Side-chain recognition between a minibinder and a DUF3253 protein

The binder covered a mixed surface on its target, a DUF3253 domain-containing protein from Hyphomicrobiales. Helices and neighbouring loops there presented proline, tryptophan, methionine and isoleucine side chains, interspersed with polar groups and positively charged arginines. The binding verdicts that follow rest on computed assessments of predicted structures, and neither was measured.

Target sequence: MADDALIETTLLDLVAERGAGKTVCPSEVARALGGPHPDGWGPLMQPVRRVAVRLAKAGRIAILRKGRPVDPDDFRGIYRLGPPASGPGSQSGV

Starting minibinder, 66 residues: QSFLAEQRQWAKDQGYDKNPDYDFLIYIVGHDLAKEYRAKGLTGVSKKAFTKEFQKRLKKAVKEAQ

Co-folded model of the target and the binder:
């Protein structure tokens, strides 16, 4: 089972590779770690969500629903992963 | 196989694999439906009934994701 550090690295790499203005599905992160069969990647979906929430709170990614950032502590359903809204310096805009 | 694997094959047969998110859609629809039934105490729901509702919701979710 992949640990949170490996999930984080994989997630950030996929978001960066996808590029600005584009998004990554959480199942892509899960498949990269657990393989293409649903029995391999399915159990990773909750850990991926946990890591995504942590990264979004740290300003390192955005969690998006229907193209809009969501509250990382209060969202349901389908979501996508993207770069933070204003890039690497976004933390300074408190 | 698992429910997720079975429904993935069904979804592929419907052409839903054209949606880049279909693995996630299958996962999240199933996850949310199971959570809803558990919260309502619906422990006696047959696999057939659950599957019918799952497929209805997946069809809607695929349409909305386009």
């Amino acid at each position: 089972m992949a640990d949170d550090a490996l999930i984080e690295t994989t997630l950030l790499d996929l978001v960066a590779e996808r590029g600005a203005g584009k998004t990554v599905c959480p199942s892509e992160v899960a498949r990269a770690l657990g393989g293409p069969h649903p029995d391999g990647w399915g159990p990773l979906m909750q850990p991926v969500r946990r890591v995504a929430v942590r990264l979004a709170k740290a300003g390192r990614i955005a969690i998006l629903r229907k193209g809009r950032p969501v509250d990382p502590d209060d969202f349901r359903g389908i979501y996508r992963l993207g770069p933070p809204a204003s890039g690497p310096g976004s933390q300074s805009g408190v | 196989q698992s429910f997720l694997a079975e429904q993935r094959q069904w979804a592929k047969d419907q052409g839903y694999d054209k949606n880049p998110d279909y693995d996630f859609l299958i996962y999240i629809v199933g996850h949310d439906l199971a959570k809803e039934y558990r919260a309502k105490g619906l422990t006696g729901v047959s696999k057939k009934a659950f599957t019918k509702e799952f497929q209805k919701r997946l069809k809607k979710a695929v349409k909305e994701a386009q």

In the starting model, binder Ser2 hydrogen-bonded to target Asp39, while Leu4 and Arg8 of the first helix rested on target Pro38. Binder Asp21, in a loop, paired with target Arg80, and the second helix supplied the remaining contacts. Each design was made from and compared with the best so far, called the reference, which was initially the starting sequence.

The first design changed Tyr27 to Met in the second helix, where the ring had lain against target Trp41 and Met45. The predicted effect was strongly negative. No reliable binding arrangement emerged, suggesting that a slender, flexible side chain could not stand in for the broad phenol ring.

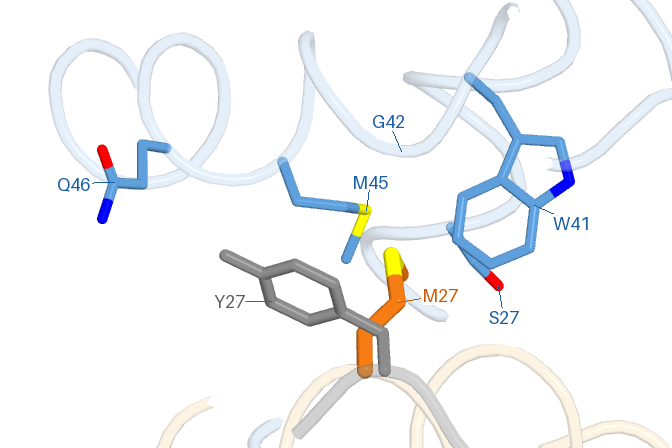
Tyr27 to Met, overlaid on the reference pose near target Trp41, Met45 and Gln46, with the old side chain gray, the new one orange and target residues blue. Only one of the repeated predictions is pictured each time, with dashes for its possible hydrogen bonds; the text goes by what most predictions agree on, which may be fewer bonds.

Leu4 to Met was next combined with Asp21 to Ile. The leucine had touched target Pro38, and the aspartate had met target Cys25 while forming its salt bridge with Arg80. This design was expected to be a much weaker binder, and its position on the target was uncertain. Losing the charge pair was a plausible cause, although the comparison did not separate the replacements.

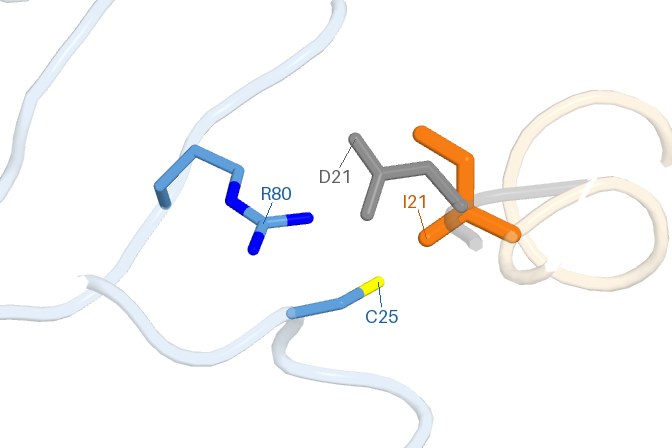
Asp21 to Ile, shown with target Cys25 and Arg80.

Leu4 to Tyr, made alone, altered the first-helix contact with target Pro38. It was computed to be unfavorable. The model gave no dependable placement, perhaps because a rigid aromatic ring fitted this site less readily than leucine.

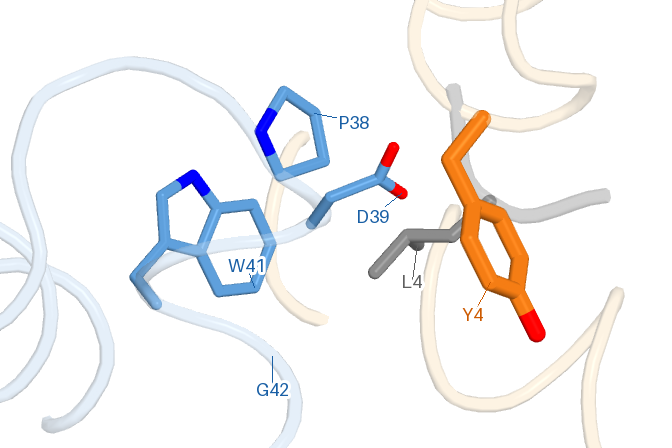
Leu4 to Tyr beside target Pro38, Asp39, Trp41 and Gly42.

Another design paired Ala5 to Tyr with Asp21 to Phe. The alanine, in the first helix, had only grazed target His37 and Pro38, whereas the aspartate had engaged target Cys25 and Arg80. A predicted loss followed, with no well-defined complex. The added bulk, the missing carboxylate or both could have been responsible.

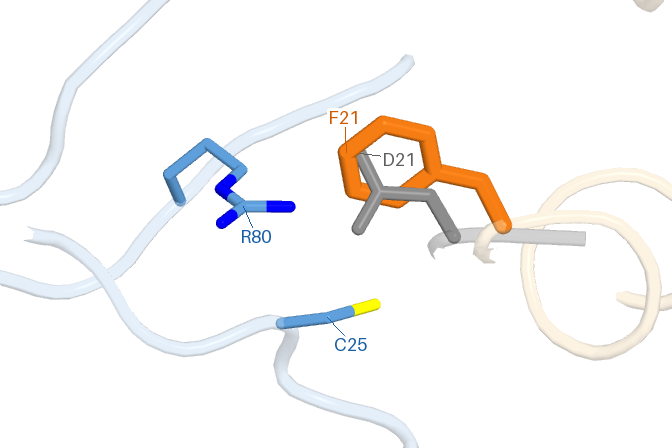
Asp21 to Phe near target Cys25 and Arg80.

Phe24 to Gln changed a second-helix residue that had nestled among target Cys25, Pro26, Met45, Ile78 and Tyr79. The replacement was expected to enhance affinity greatly. Glutamine kept most of that packing and formed a hydrogen bond to the backbone of target Tyr79. Elsewhere, binder Tyr27 lost contact with target Trp41, and binder His31 lost its hydrogen bond to target Gln46. The amide probably outweighed these costs by satisfying a polar backbone group in otherwise greasy surroundings. This design became the reference.

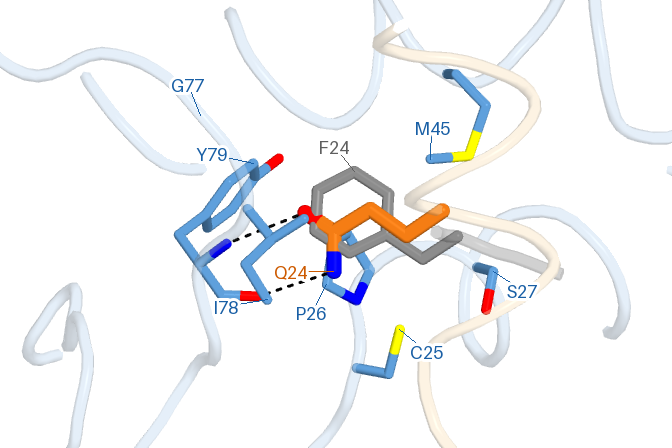
Phe24 to Gln among target Cys25, Pro26, Met45, Ile78 and Tyr79.

Gln24 to Tyr then exchanged that amide, with its packing and its bond to target Tyr79, for a phenol. The result was a large predicted loss, and the binder could not be placed with confidence. Tyrosine can form hydrogen bonds, but its hydroxyl sits at the end of a rigid ring and presumably could not reproduce the geometry of glutamine.

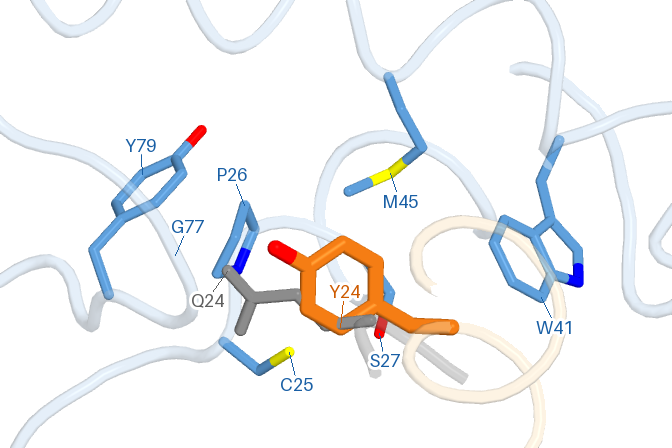
Gln24 to Tyr with target Cys25, Pro26, Met45 and Tyr79.

In the first helix, Arg8 to Tyr replaced a side chain that had leaned on target Pro38. This was computed to be highly unfavorable. The tyrosine retained that contact, reached target Trp41 and hydrogen-bonded to target Arg31, while binder Asp23 gained contact with target Ser27. However, binder Ala5 drew away from target Pro38, as did binder Ile28 from target Ile78. The local gains may have come at the expense of the wider fit.

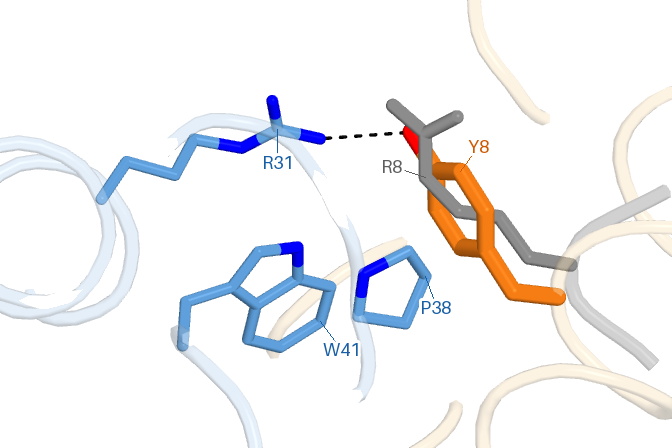
Arg8 to Tyr alongside target Arg31, Pro38 and Trp41.

Gln24 to Leu revisited the residue that bonded to target Tyr79 and lay against target Cys25, Pro26, Met45 and Ile78. It was expected to reduce affinity sharply, and no convincing complex was obtained. Leucine, phenylalanine and tyrosine had all fared far worse than glutamine, which supported the inference that this site needed a well-placed polar group as well as packing.

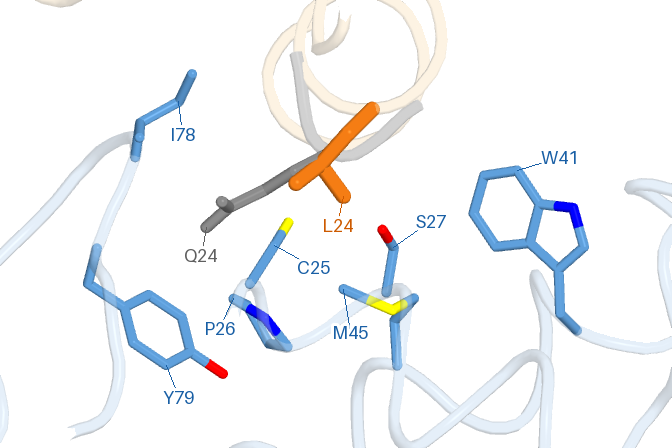
Gln24 to Leu amid target Cys25, Pro26, Met45, Ile78 and Tyr79.

Leu4 to Gln and Tyr27 to Ile came together. In the reference, the leucine touched target Pro38 and Trp41, and the tyrosine lay on target Met45 and hydrogen-bonded to target Gln46. Their joint predicted effect was strongly negative, leaving the binding mode unresolved. A nonpolar contact had become polar, and a ring and its hydroxyl had gone; either change might have accounted for the loss.

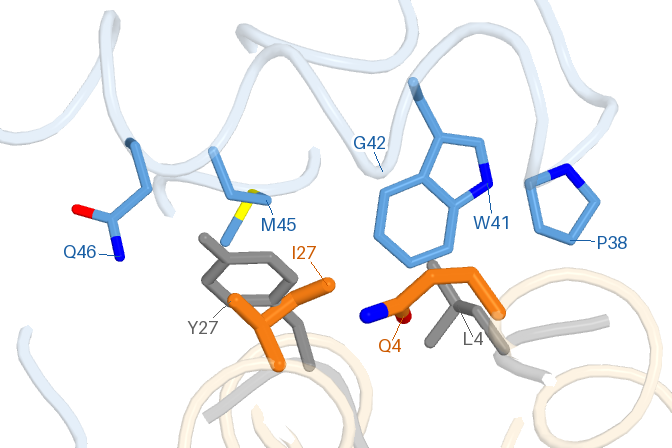
Tyr27 to Ile and Leu4 to Gln, with target Pro38, Trp41, Met45 and Gln46.

Leu4 to Met was then made by itself, at the contact with target Pro38 and Trp41. Predicted binding was essentially unchanged, and the reference kept its leucine. Methionine touched the same residues, and binder Tyr27 added packing against target Gln46. A flexible nonpolar chain of similar size apparently served equally well, which hinted that Asp21 to Ile had been the costly part of the earlier pair.

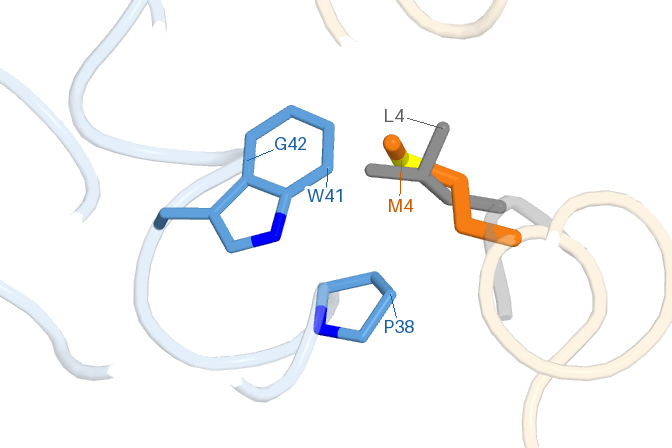
Leu4 to Met next to target Pro38, Trp41 and Gly42.

Arg8 to Glu was joined with Asp21 to Leu. The arginine had rested on target Pro38, and the aspartate, by now against target Ile78, had remained paired with target Arg80. The design was expected to be a far weaker binder. Glu8 kept the proline contact and formed a salt bridge with target Arg31, and binder Asp23 gained a hydrogen bond to target Ser27. Leu21 still touched target Ile78 and Arg80 but offered no complementary charge. Possibly the new salt bridge could not repay the loss of the old one, though neither replacement was isolated.

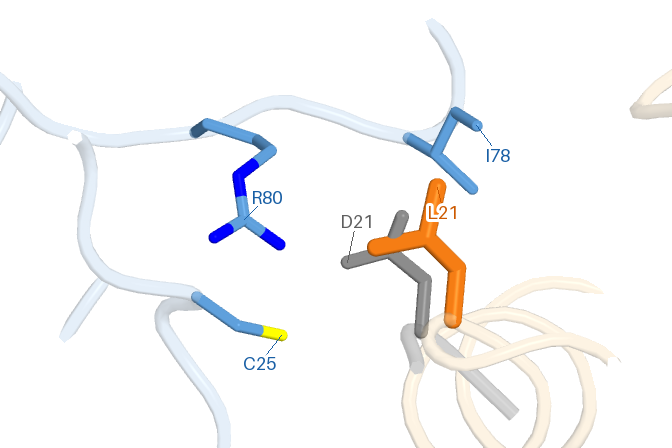
Asp21 to Leu, shown with target Cys25, Ile78 and Arg80.

Arg8 to His and Leu25 to Met altered contacts with target Pro38 and Ile78, made from the first and second helices respectively. The computed effect was about neutral, and neither was carried forward. Both contacts persisted, and the histidine also reached target Trp41. These positions seemed to tolerate some variation when the surrounding interface stayed intact.

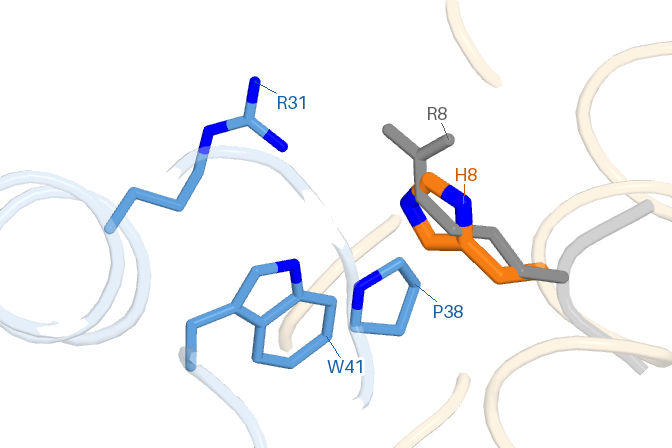
Arg8 to His near target Arg31, Pro38 and Trp41.

Asp23 to Tyr replaced a second-helix residue that had formed a salt bridge with target Arg31 and touched target Trp41. A large loss was predicted. The ring settled against target Ser27, Arg31 and Trp41, but the salt bridge vanished and binder Leu4 lost contact with the tryptophan. Extra packing appeared to be a poor substitute for charge complementarity.

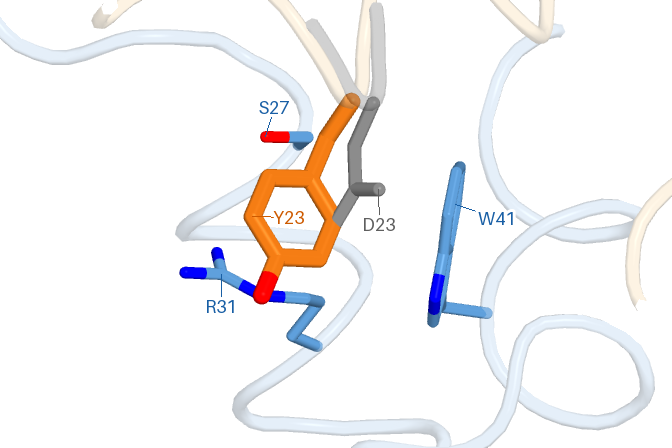
Asp23 to Tyr beside target Ser27, Arg31 and Trp41.

Leu4 to Phe accompanied Arg8 to Tyr in the next design. Both original residues had touched target Pro38, and the leucine had also met target Trp41. The combination was computed to be unfavorable. Both rings contacted those residues, Phe4 reached target Gly42, and Tyr8 hydrogen-bonded to target Arg31. Binder Asp23 engaged target Ser27, but binder Ala5 and Gln24 parted from target Pro38 and Met45 respectively. Bulk may again have shifted the fit, although the contacts did not explain why the loss was smaller than with Tyr8 alone.

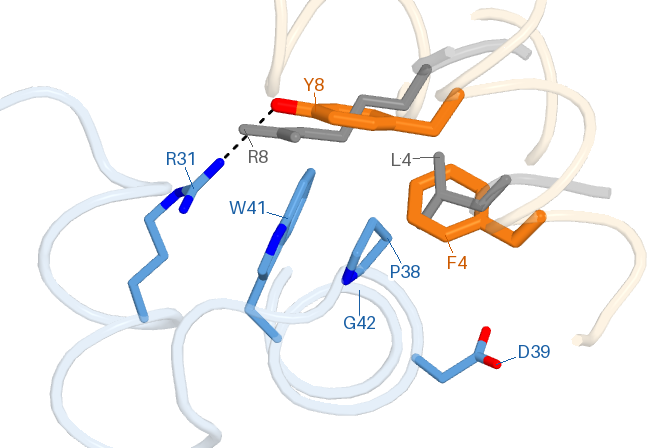
Leu4 to Phe and Arg8 to Tyr, with target Arg31, Pro38, Trp41 and Gly42.

Asp23 to Lys reversed the charge of the residue that had met target Arg31 and Trp41. It was expected to reduce affinity greatly, and no trustworthy arrangement was found. Repulsion from the arginine was a likely contributor, and together with the tyrosine result this pointed to a need for the carboxylate.

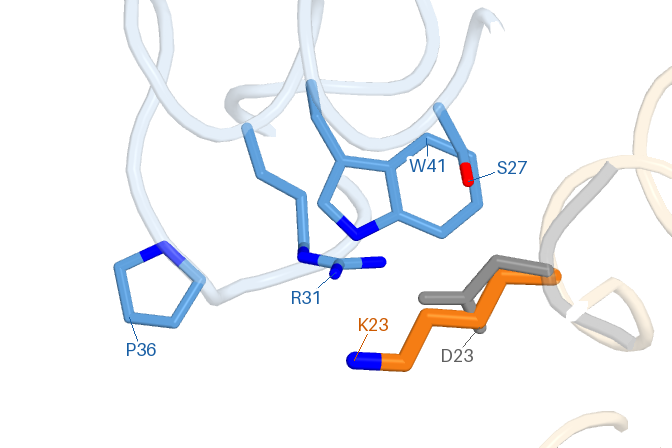
Asp23 to Lys, overlaid on the reference pose near target Ser27, Arg31, Pro36 and Trp41.

Farther along the second helix, Ile28 to Thr was paired with His31 to Tyr. The isoleucine had touched target Gly77 and Ile78, and the histidine had lain against target Gln46. The predicted effect was positive, and both replacements entered the reference. Thr28 kept only the Ile78 contact, Tyr31 stayed on the glutamine, and binder Tyr27 regained target Trp41. The helix may have seated better, but the gain could not be assigned to either replacement alone.

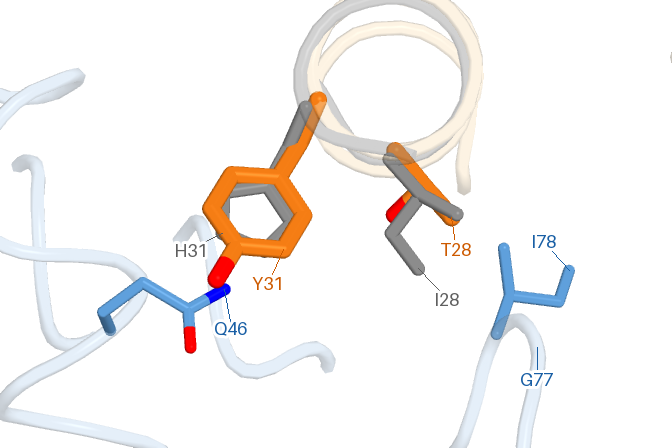
Ile28 to Thr and His31 to Tyr, with target Gln46, Gly77 and Ile78.

Ile26 to Val shortened a second-helix side chain that had made no consistent contact with the target. The design was expected to be a stronger binder and became the reference. Valine made no lasting contact either, so the interface offered no explanation; a change in the binder's own packing was one possibility.

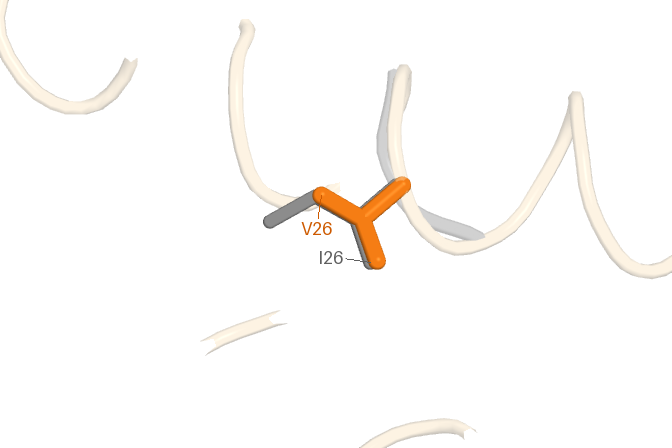
Ile26 to Val, with no target residue close enough to be drawn.

Leu4 to Phe was then made alone, where leucine still touched target Pro38 and Trp41. It was computed to be strongly unfavorable. The ring kept the proline contact but lost the tryptophan. Every design with an aromatic residue here had fallen below its reference, suggesting a preference for a smaller or more pliable shape, although the cost seemed to depend on the rest of the binder.

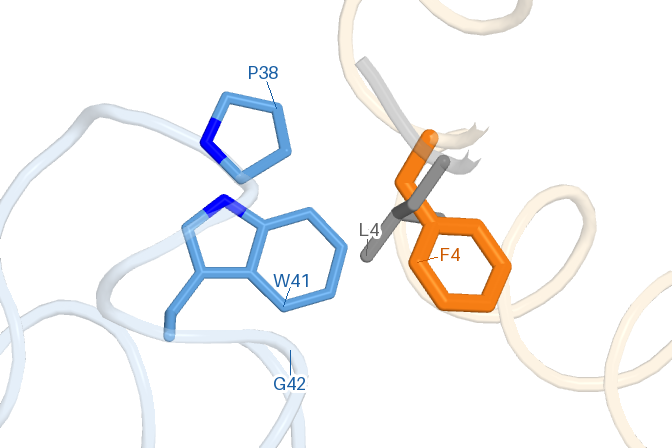
Leu4 to Phe beside target Pro38, Trp41 and Gly42.

The best design overall carried Phe24 to Gln, Ile26 to Val, Ile28 to Thr and His31 to Tyr. It was expected to be a much stronger binder than the starting sequence, and its interface was predicted with confidence.

Final sequence: QSFLAEQRQWAKDQGYDKNPDYDQLVYTVGYDLAKEYRAKGLTGVSKKAFTKEFQKRLKKAVKEAQ

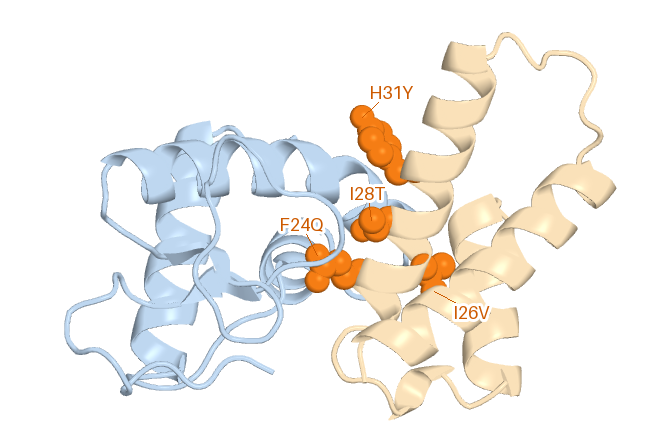
The whole final complex, with the target pale blue, the binder pale orange and side chains that differ from the start as orange spheres.

Above all, the predictions favored glutamine at binder position 24, where it could pack among nonpolar residues and bond to the backbone of target Tyr79. They favored aspartate at position 23 opposite target Arg31, and probably at position 21 opposite target Arg80, although that residue was never replaced alone. Tyrosine suited position 27, covering target Trp41, Gly42 and Met45 and bonding to target Gln46, while leucine or methionine suited position 4 against target Pro38 and Trp41. Binder Val26 and the pair of Thr28 and Tyr31 brought further predicted gains for less certain reasons. The predictions argued against removing the acidic side chains, replacing the amide at position 24 with leucine or a ring, giving up the ring at position 27, or placing tyrosine or phenylalanine on the contact face of the first helix, even where doing so created new contacts.